# Side chain by side chain: a minibinder against a histidine kinase

The starting design is a 71-residue helical minibinder, modelled against a histidine kinase from Bacteroidota. The target sequence may represent a single domain of that protein.

Target: MKMHRDILVIEDDEDDRDILQEIFKDLGYKNKLVFFSDSTQALDYIRRPEIEPFIIISDINMPKLGGFELRNIILEEELLSDKDIPYIFISNAQDEYSLKQANQLSIQGYIHKGTDYNKYKEKIRNLVDYWKENINTFSSKRT

Starting design: SLLKKKLFNDVVINVHLFKKYKAAGDKNKEEIKIAEFRIDAFITLLKKNFPDDEEVKALIKKQEKEVAENQ

Modelled complex:
Amino acid sequence: MKMHRDILVIEDDEDDRDILQEIFKDLGYKNKLVFFSDSTQALDYIRRPEIEPFIIISDINMPKLGGFELRNIILEEELLSDKDIPYIFISNAQDEYSLKQANQLSIQGYIHKGTDYNKYKEKIRNLVDYWKENINTFSSKRT
Amino acid sequence: SLLKKKLFNDVVINVHLFKKYKAAGDKNKEEIKIAEFRIDAFITLLKKNFPDDEEVKALIKKQEKEVAENQ
């Protein structure tokens, strides 16, 4: 059931959102895709008690509230952190240096866009498939 | 079709941006990589959705030549 919940995609650039929409259409997941161009709207969405997304895929550099900043808010708010939502970052070439520094602290990963559409699509498929198979083994239960 | 026209424009615009940033020098490395990614993505989508369209094939050939000449 958890693996069929919404996939949230946070990307402020229209072209990059359109590319992600086509990627997910081509991959054929049954999950509902919810796109946000504004991370503060994404935050308001996941604060709703009935909303428990399967996964968040977020760009790092966004106006108002960046991807790292959004992830930190989710981890700090008990009601949000209790949802145990996997958080994946998307980076471009300029963010690679900064992400390498931060990535040593994260096990959920990131996806580098690169310059090859098919490789980017495969990285997304591999991460989503991983979480669909492992969501029950990555238990957040207090046991 | 509407999708064909949109993808045409997306390729043309991003090839124009690629050439603009290349001409301005290496200080625009991030913008060049972003344009390269978008060009590759939109050409891939044109090939997938319109594989036998002669107008699409001609656009792709022209735009790939423009990119290669500005490397």
């Amino acid at each position: 059931m958890k693996m069929h919940r919404d996939i949230l995609v946070i990307e402020d650039d229209e072209d990059d959102r359109d590319i992600l929409q086509e990627i997910f259409k081509d991959l054929g997941y049954k999950n509902k895709l919810v796109f946000f161009s504004d991370s503060t709207q994404a935050l308001d969405y996941i604060r709703r008690p009935e909303i428990e997304p399967f996964i968040i895929i977020s760009d790092i550099n966004m106006p108002k509230l960046g991807g790292f900043e959004l992830r930190n808010i989710i981890l700090e708010e008990e009601l949000l952190s209790d949802k145990d939502i996997p958080y994946i970052f998307i980076s471009n070439a300029q963010d690679e240096y900064s992400l390498k520094q931060a990535n040593q602290l994260s096990i959920q990963g990131y996806i580098h866009k690169g310059t090859d559409y098919n490789k980017y699509k495969e990285k997304i498929r591999n991460l989503v498939d991983y979480w669909k198979e492992n969501i029950n083994t990555f238990s957040s239960k207090r046991t | 079709s509407l999708l064909k026209k949109k993808l045409f424009n997306d390729v043309v615009i991003n090839v124009h941006l690629f050439k603009k940033y290349k001409a301005a020098g290496d200080k625009n490395k991030e913008e060049i990589k972003i344009a390269e990614f978008r060009i590759d993505a939109f050409i891939t989508l044109l090939k997938k959705n319109f594989p036998d369209d002669e107008e699409v094939k001609a656009l792709i050939k022209k735009q790939e030549k423009e990119v290669a000449e500005n490397q």

All structures and outcomes here are computed rather than measured, and real binding may differ.

The binder's second helix supplies most of the interface. Its F37, A41 and F42 gather around target I19, while its T44 and L45 lie against target Y117. The surrounding target surface is rich in acidic side chains, some of which form salt bridges with binder R38 and K48, and with K6 on the first helix.

Each variant is compared with the baseline, meaning the best design so far. At first, that is the starting design.

## 1. F42N/K48Q

Is it true that F42N/K48Q leaves predicted binding unaffected?

Result: No, predicted binding drops. In the baseline, binder F42 rests on target D15 and I19, and binder K48 pairs with target D26. The new amides remove an aromatic surface and a positive charge together, so the blame cannot be divided. The variant has no reliably predicted pose and is set aside.

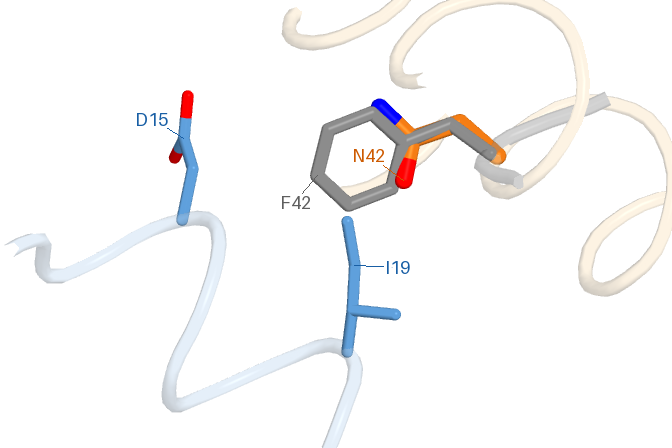
F42N overlaid on the baseline pose, with the old side chain in gray, the new one in orange and target D15 and I19 in blue. Throughout, dashed lines are the polar contacts of just the one model drawn; the discussion ignores those that don't recur across predictions.

## 2. F37V

Is binding predicted to suffer with F37V?

Result: Yes, predicted binding declines. Binder F37 nestles among target I19, K113, T115 and Y120. Valine is hydrophobic too, but probably too short to span those residues, although its own placement is uncertain. The baseline keeps F37.

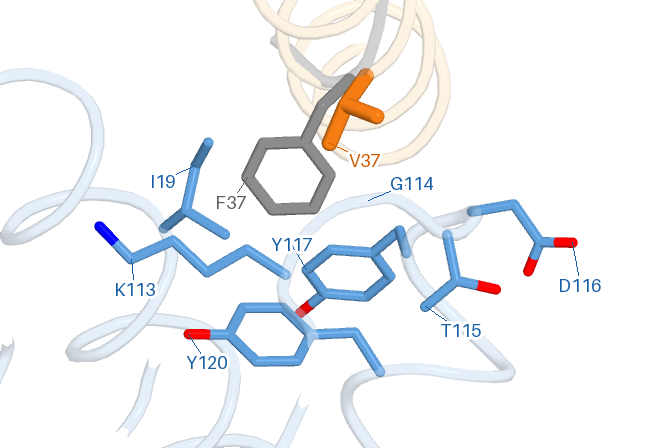
F37V among target residues including I19, K113, T115 and Y120.

## 3. K48Y

Does K48Y bring stronger computed binding than the baseline?

Result: No, computed binding weakens. Binder K48 lies against target D26 and forms a salt bridge with it. Tyrosine can donate a hydrogen bond but has no positive charge, which may explain the loss. No dependable pose emerges, and lysine stays.

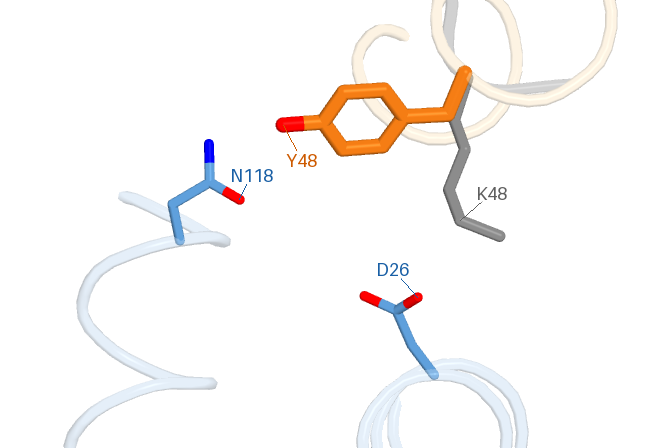
K48Y overlaid on the baseline pose, with target D26 and N118.

## 4. F37I

Is predicted binding preserved in the F37I variant?

Result: No, it is predicted to be reduced. Isoleucine offers more hydrophobic bulk than valine, yet the binder still cannot be placed with confidence. A branched chain seems a poor stand-in for the flat ring that meets target I19 and Y120, and F37 remains.

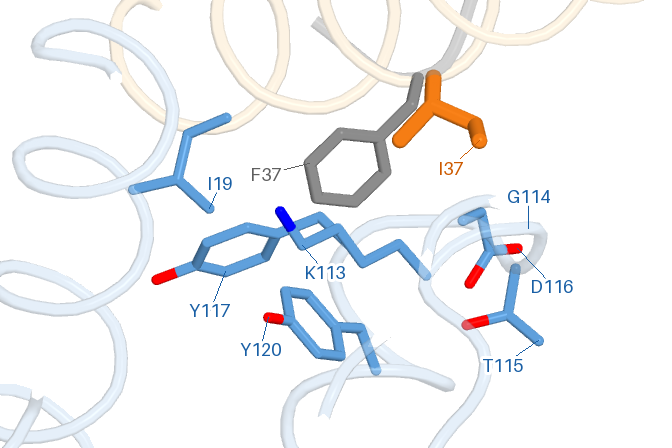
F37I with nearby target residues, including I19, K113 and Y120.

## 5. L45F

With L45F, would the binder be expected to hold the target more firmly?

Result: No, the expected hold is less firm. Binder L45 sits against target E22 and Y117. A larger, more rigid ring may not fit there, though the modelled complex is too uncertain to show a clash. Leucine is kept.

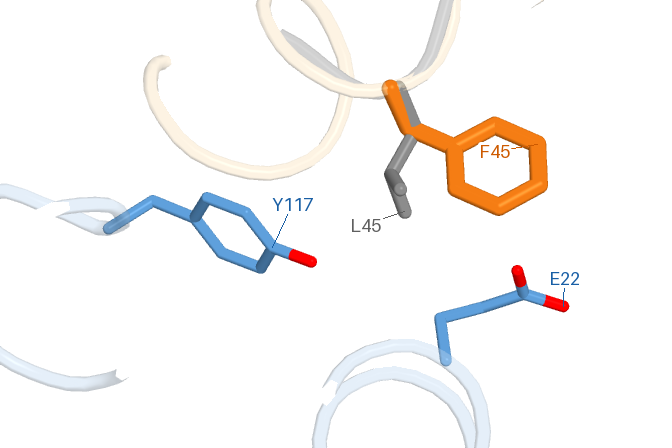
L45F overlaid on the baseline pose, beside target E22 and Y117.

## 6. F42V

True or false: relative to the baseline, F42V favors predicted binding?

Result: False; it disfavors predicted binding. This time binder F42 changes alone, and that is enough to leave the pose unresolved. Valine probably cannot cover target D15 and I19 as the ring does. The baseline is unchanged.

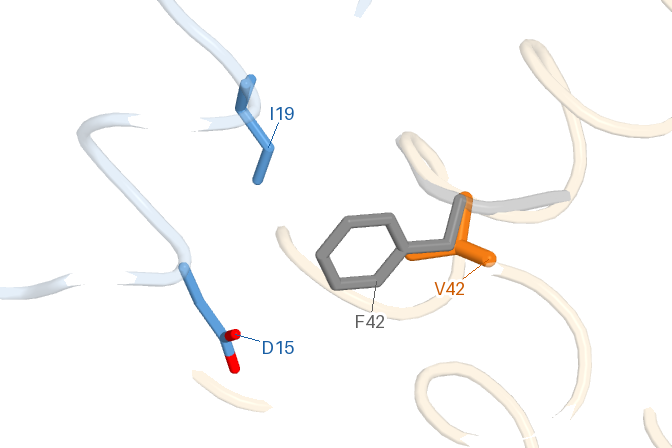
F42V overlaid on the baseline pose, with target D15 and I19.

## 7. D40R

Is it true that D40R makes no difference to computed binding?

Result: No, computed binding falls. Binder D40 sits near the like charge of target D116, so a reversal looks attractive on paper. However, D40 also hydrogen-bonds to the backbone of target Y117, and long, positive arginine is unlikely to reproduce that bond. Without a trustworthy pose this remains an inference. D40 stays.

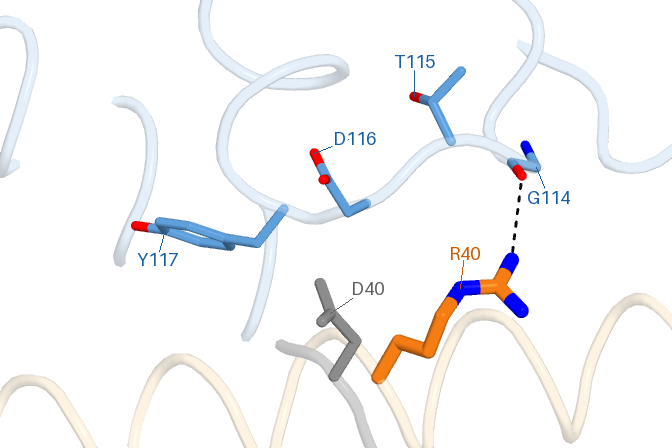
D40R beside target G114, T115, D116 and Y117.

## 8. E36Q/F37W

Is predicted binding diminished by E36Q/F37W?

Result: Yes, predicted binding declines. Binder E36 and F37 both touch target T115 in the baseline. Glutamine removes a charge, while tryptophan enlarges the aromatic group and might overfill its site. The new contacts are uncertain and the effects cannot be separated. Neither substitution is kept.

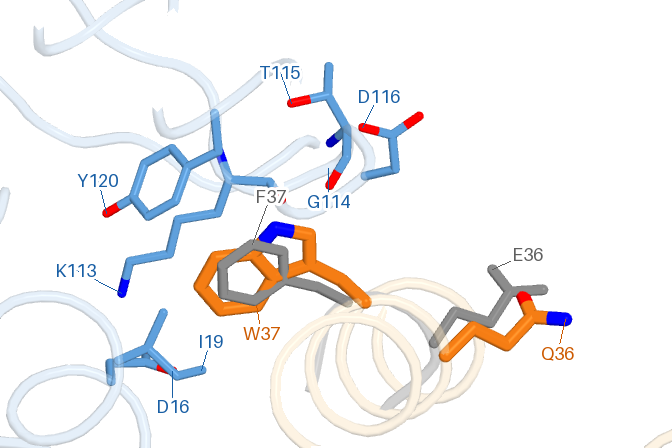
E36Q/F37W with target residues including D16, I19, T115 and Y120.

## 9. F37R

Does F37R produce stronger modelled binding than the baseline?

Result: No, modelled binding weakens. Although the target is acidic overall, binder F37 meets hydrophobic I19 and positively charged K113 on its surface. Arginine plausibly suits neither neighbor. The variant finds no clear placement and is dropped.

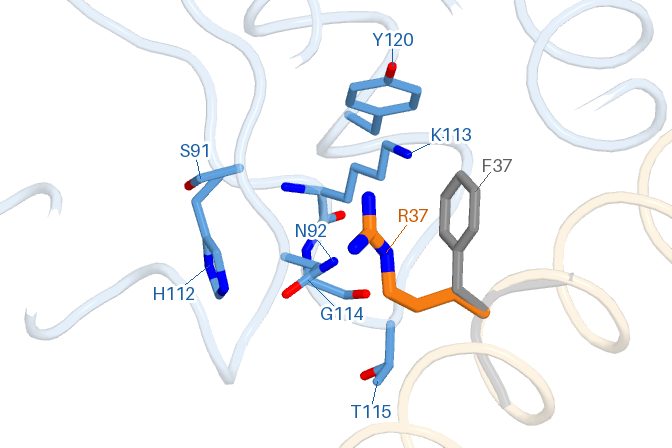
F37R overlaid on the baseline pose, with target residues including N92, H112, K113 and Y120.

## 10. R38S

Does the R38S variant preserve predicted binding?

Result: No, predicted binding is reduced. Binder R38 forms salt bridges with target D13 and D16 and leans on target D15. Serine has neither the charge nor the reach to serve this acidic cluster, a likely reason that the pose becomes doubtful. R38 is retained.

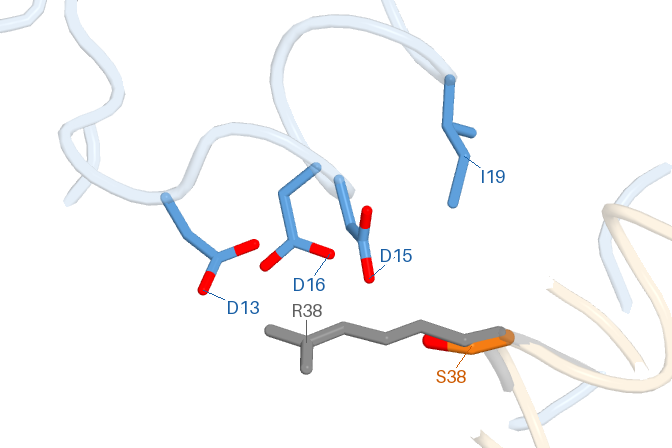
R38S overlaid on the baseline pose, with target D13, D15, D16 and I19.

## 11. L45K

Would L45K give the binder a firmer predicted grip?

Result: No, the predicted grip loosens. Lysine could in principle pair with target E22, but no reliable structure supports that pairing. Binder L45 also contacts target Y117, and with phenylalanine faring worse too, leucine's compact hydrophobic shape appears to matter. It stays.

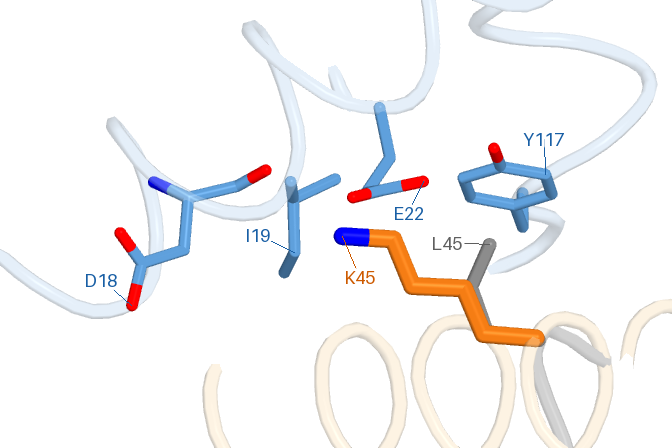
L45K overlaid on the baseline pose, with target D18, I19, E22 and Y117.

## 12. F37S

True or false: F37S is predicted to favor binding over the baseline?

Result: False; it is predicted to disfavor binding. Small, polar serine probably leaves empty the space that binder F37 fills beside target I19 and Y120. As with the other replacements here, the binder's position is unclear, and phenylalanine is kept.

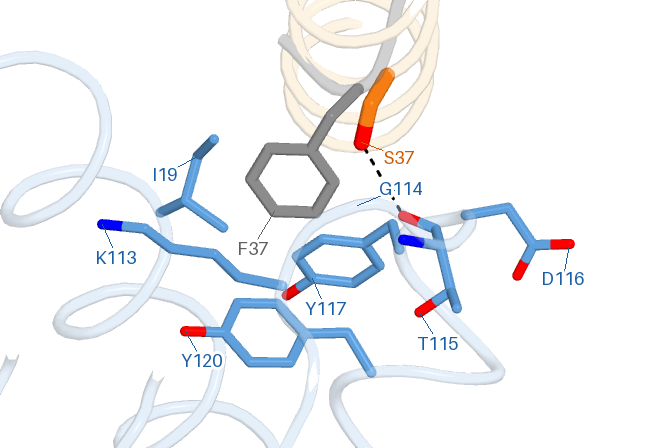
F37S among target residues including I19, K113, T115 and Y120.

## 13. A41I

Is it true that predicted binding is indifferent to A41I?

Result: No, predicted binding drops. Binder A41 already reaches target I19 and Y117 with just a methyl group. Isoleucine may push the helix away from that close approach, though the variant's geometry is too uncertain to confirm it. Alanine remains.

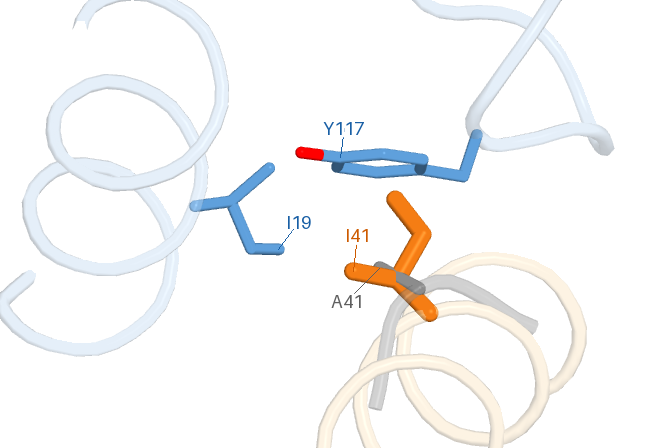
A41I next to target I19 and Y117.

## 14. K48E

Is any computed binding lost with K48E?

Result: Yes, computed binding declines. The substitution replaces the positive partner of target D26 with another acid, likely turning attraction into repulsion. No convincing pose results. Every replacement of binder K48 so far removes its charge, and the baseline keeps the lysine.

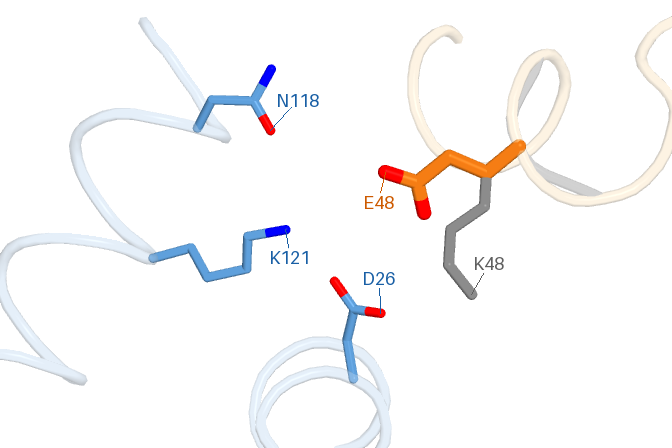
K48E overlaid on the baseline pose, with target D26, N118 and K121.

## 15. R38N

Does R38N strengthen predicted binding relative to the baseline?

Result: No, predicted binding weakens. Asparagine can form hydrogen bonds, but it is short and neutral. Polarity alone seems unable to replace the salt bridges to target D13 and D16. The complex is poorly defined, and the variant is set aside.

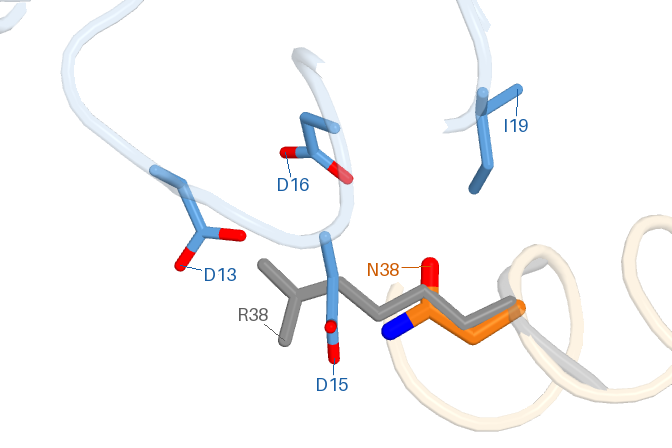
R38N overlaid on the baseline pose, near target D13, D15, D16 and I19.

## 16. R38F

Is modelled binding maintained in the R38F variant?

Result: No, modelled binding is reduced. Phenylalanine supplies bulk that serine and asparagine lack, yet again gives no reliable pose. Together, these substitutions suggest that the cluster around target D13 and D16 needs a positive charge. Binder R38 stays.

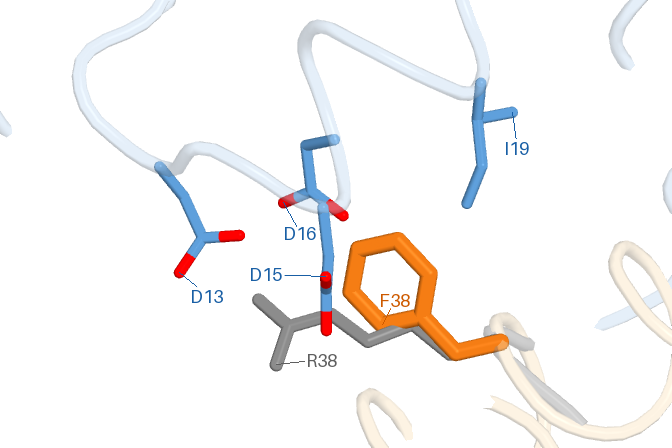
R38F overlaid on the baseline pose, with target D13, D15, D16 and I19.

## 17. L7W

With L7W, would the binder be expected to hold on more firmly?

Result: Yes, the expected hold is firmer. Binder L7, on the first helix, makes no consistent contact with the target, whereas tryptophan rests against target E22. The larger ring probably closes a gap that leucine cannot, adding contact surface. L7W joins the baseline.

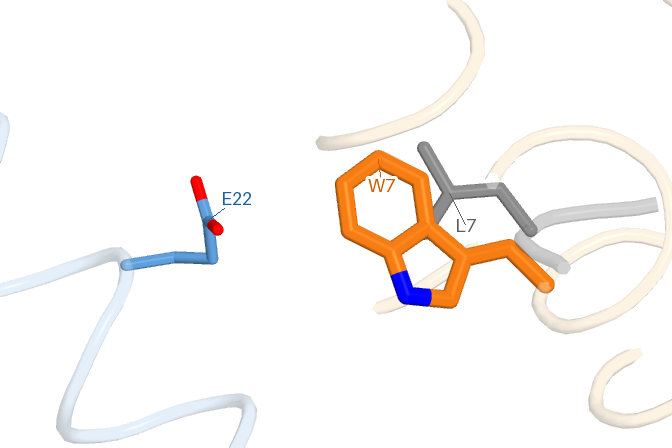
L7W beside target E22.

## 18. K33E/E36L

True or false: relative to the L7W baseline, K33E/E36L favors predicted binding?

Result: True, and the predicted gain is large. On the second helix, binder K33 only grazes target G114 and T115, while E33 forms a hydrogen bond with target H112. Binder L36 lies against target T115 as E36 does, and binder F37 gives up its own contact with that threonine.

The new hydrogen bond may anchor the helix, and leucine may cover the threonine without the cost of partly burying a charge. Neither substitution is tested alone, so the credit belongs to the pair. Both are carried forward.

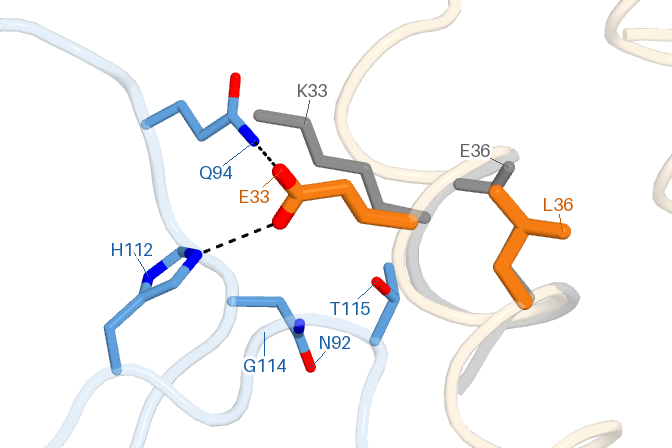
K33E/E36L with target N92, Q94, H112, G114 and T115.

## 19. D10K

Is it true that adding D10K leaves predicted binding where it is?

Result: No, predicted binding rises. Binder D10, on the first helix, puts a negative charge close to target D15. Lysine instead lies against that aspartate and forms a salt bridge with it. Binder K6 loses the bridge it makes to target D15 in the baseline, but turning repulsion into attraction appears to outweigh that loss. D10K is kept.

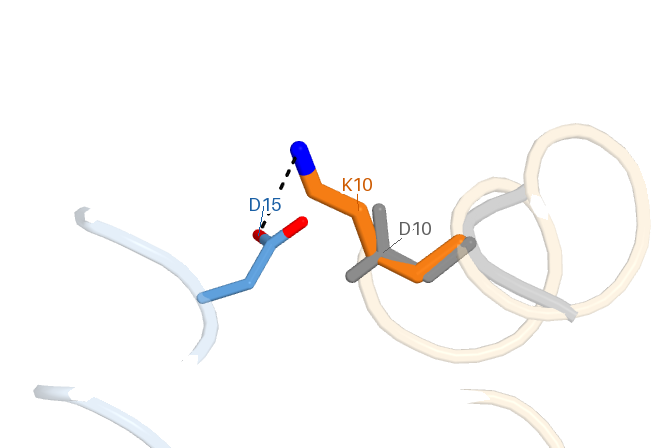
D10K next to target D15.

## The final design

The best design in the series carries L7W/D10K/K33E/E36L. It ranks far above the start in predicted binding, and its interface is modelled with confidence.

Final sequence: SLLKKKWFNKVVINVHLFKKYKAAGDKNKEEIEIALFRIDAFITLLKKNFPDDEEVKALIKKQEKEVAENQ

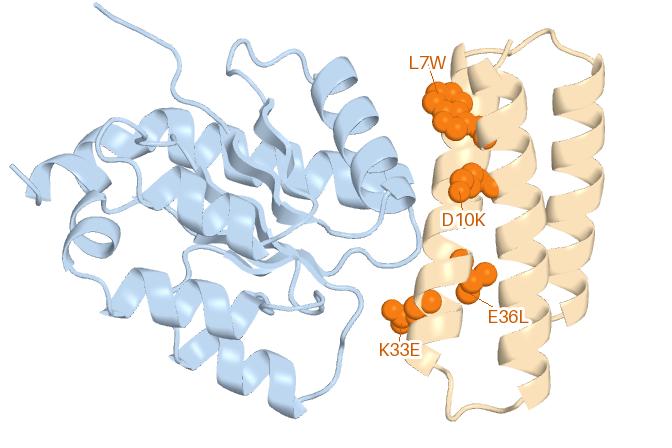
The final complex, with the target in pale blue, the binder in pale orange and the side chains that differ from the start as orange spheres.

## What this target wants from a binder

The predictions favor a closely fitted hydrophobic center over target I19, Y117 and Y120. On the binder, that means phenylalanine at 37 and 42, a small alanine at 41 and leucine at 45. Shape seems to count as much as hydrophobicity, since other nonpolar residues fare worse at each of these positions.

Around that center, they favor long, positive side chains facing the target's acids: binder R38 for target D13 and D16, binder K48 for target D26, and binder K10 for target D15. They also favor binder W7 against target E22, and the binder pair E33 and L36 against target H112 and T115.

The predictions argue against shrinking the phenylalanines, adding bulk at binder position 41 or 45, and removing the positive charge at 38 or 48. They also argue against adding positive charge indiscriminately, which fares worse at 37, 40 and 45. Even beside an acidic neighbor, binder D40 is preferred to arginine, probably for its hydrogen bond to the target's backbone.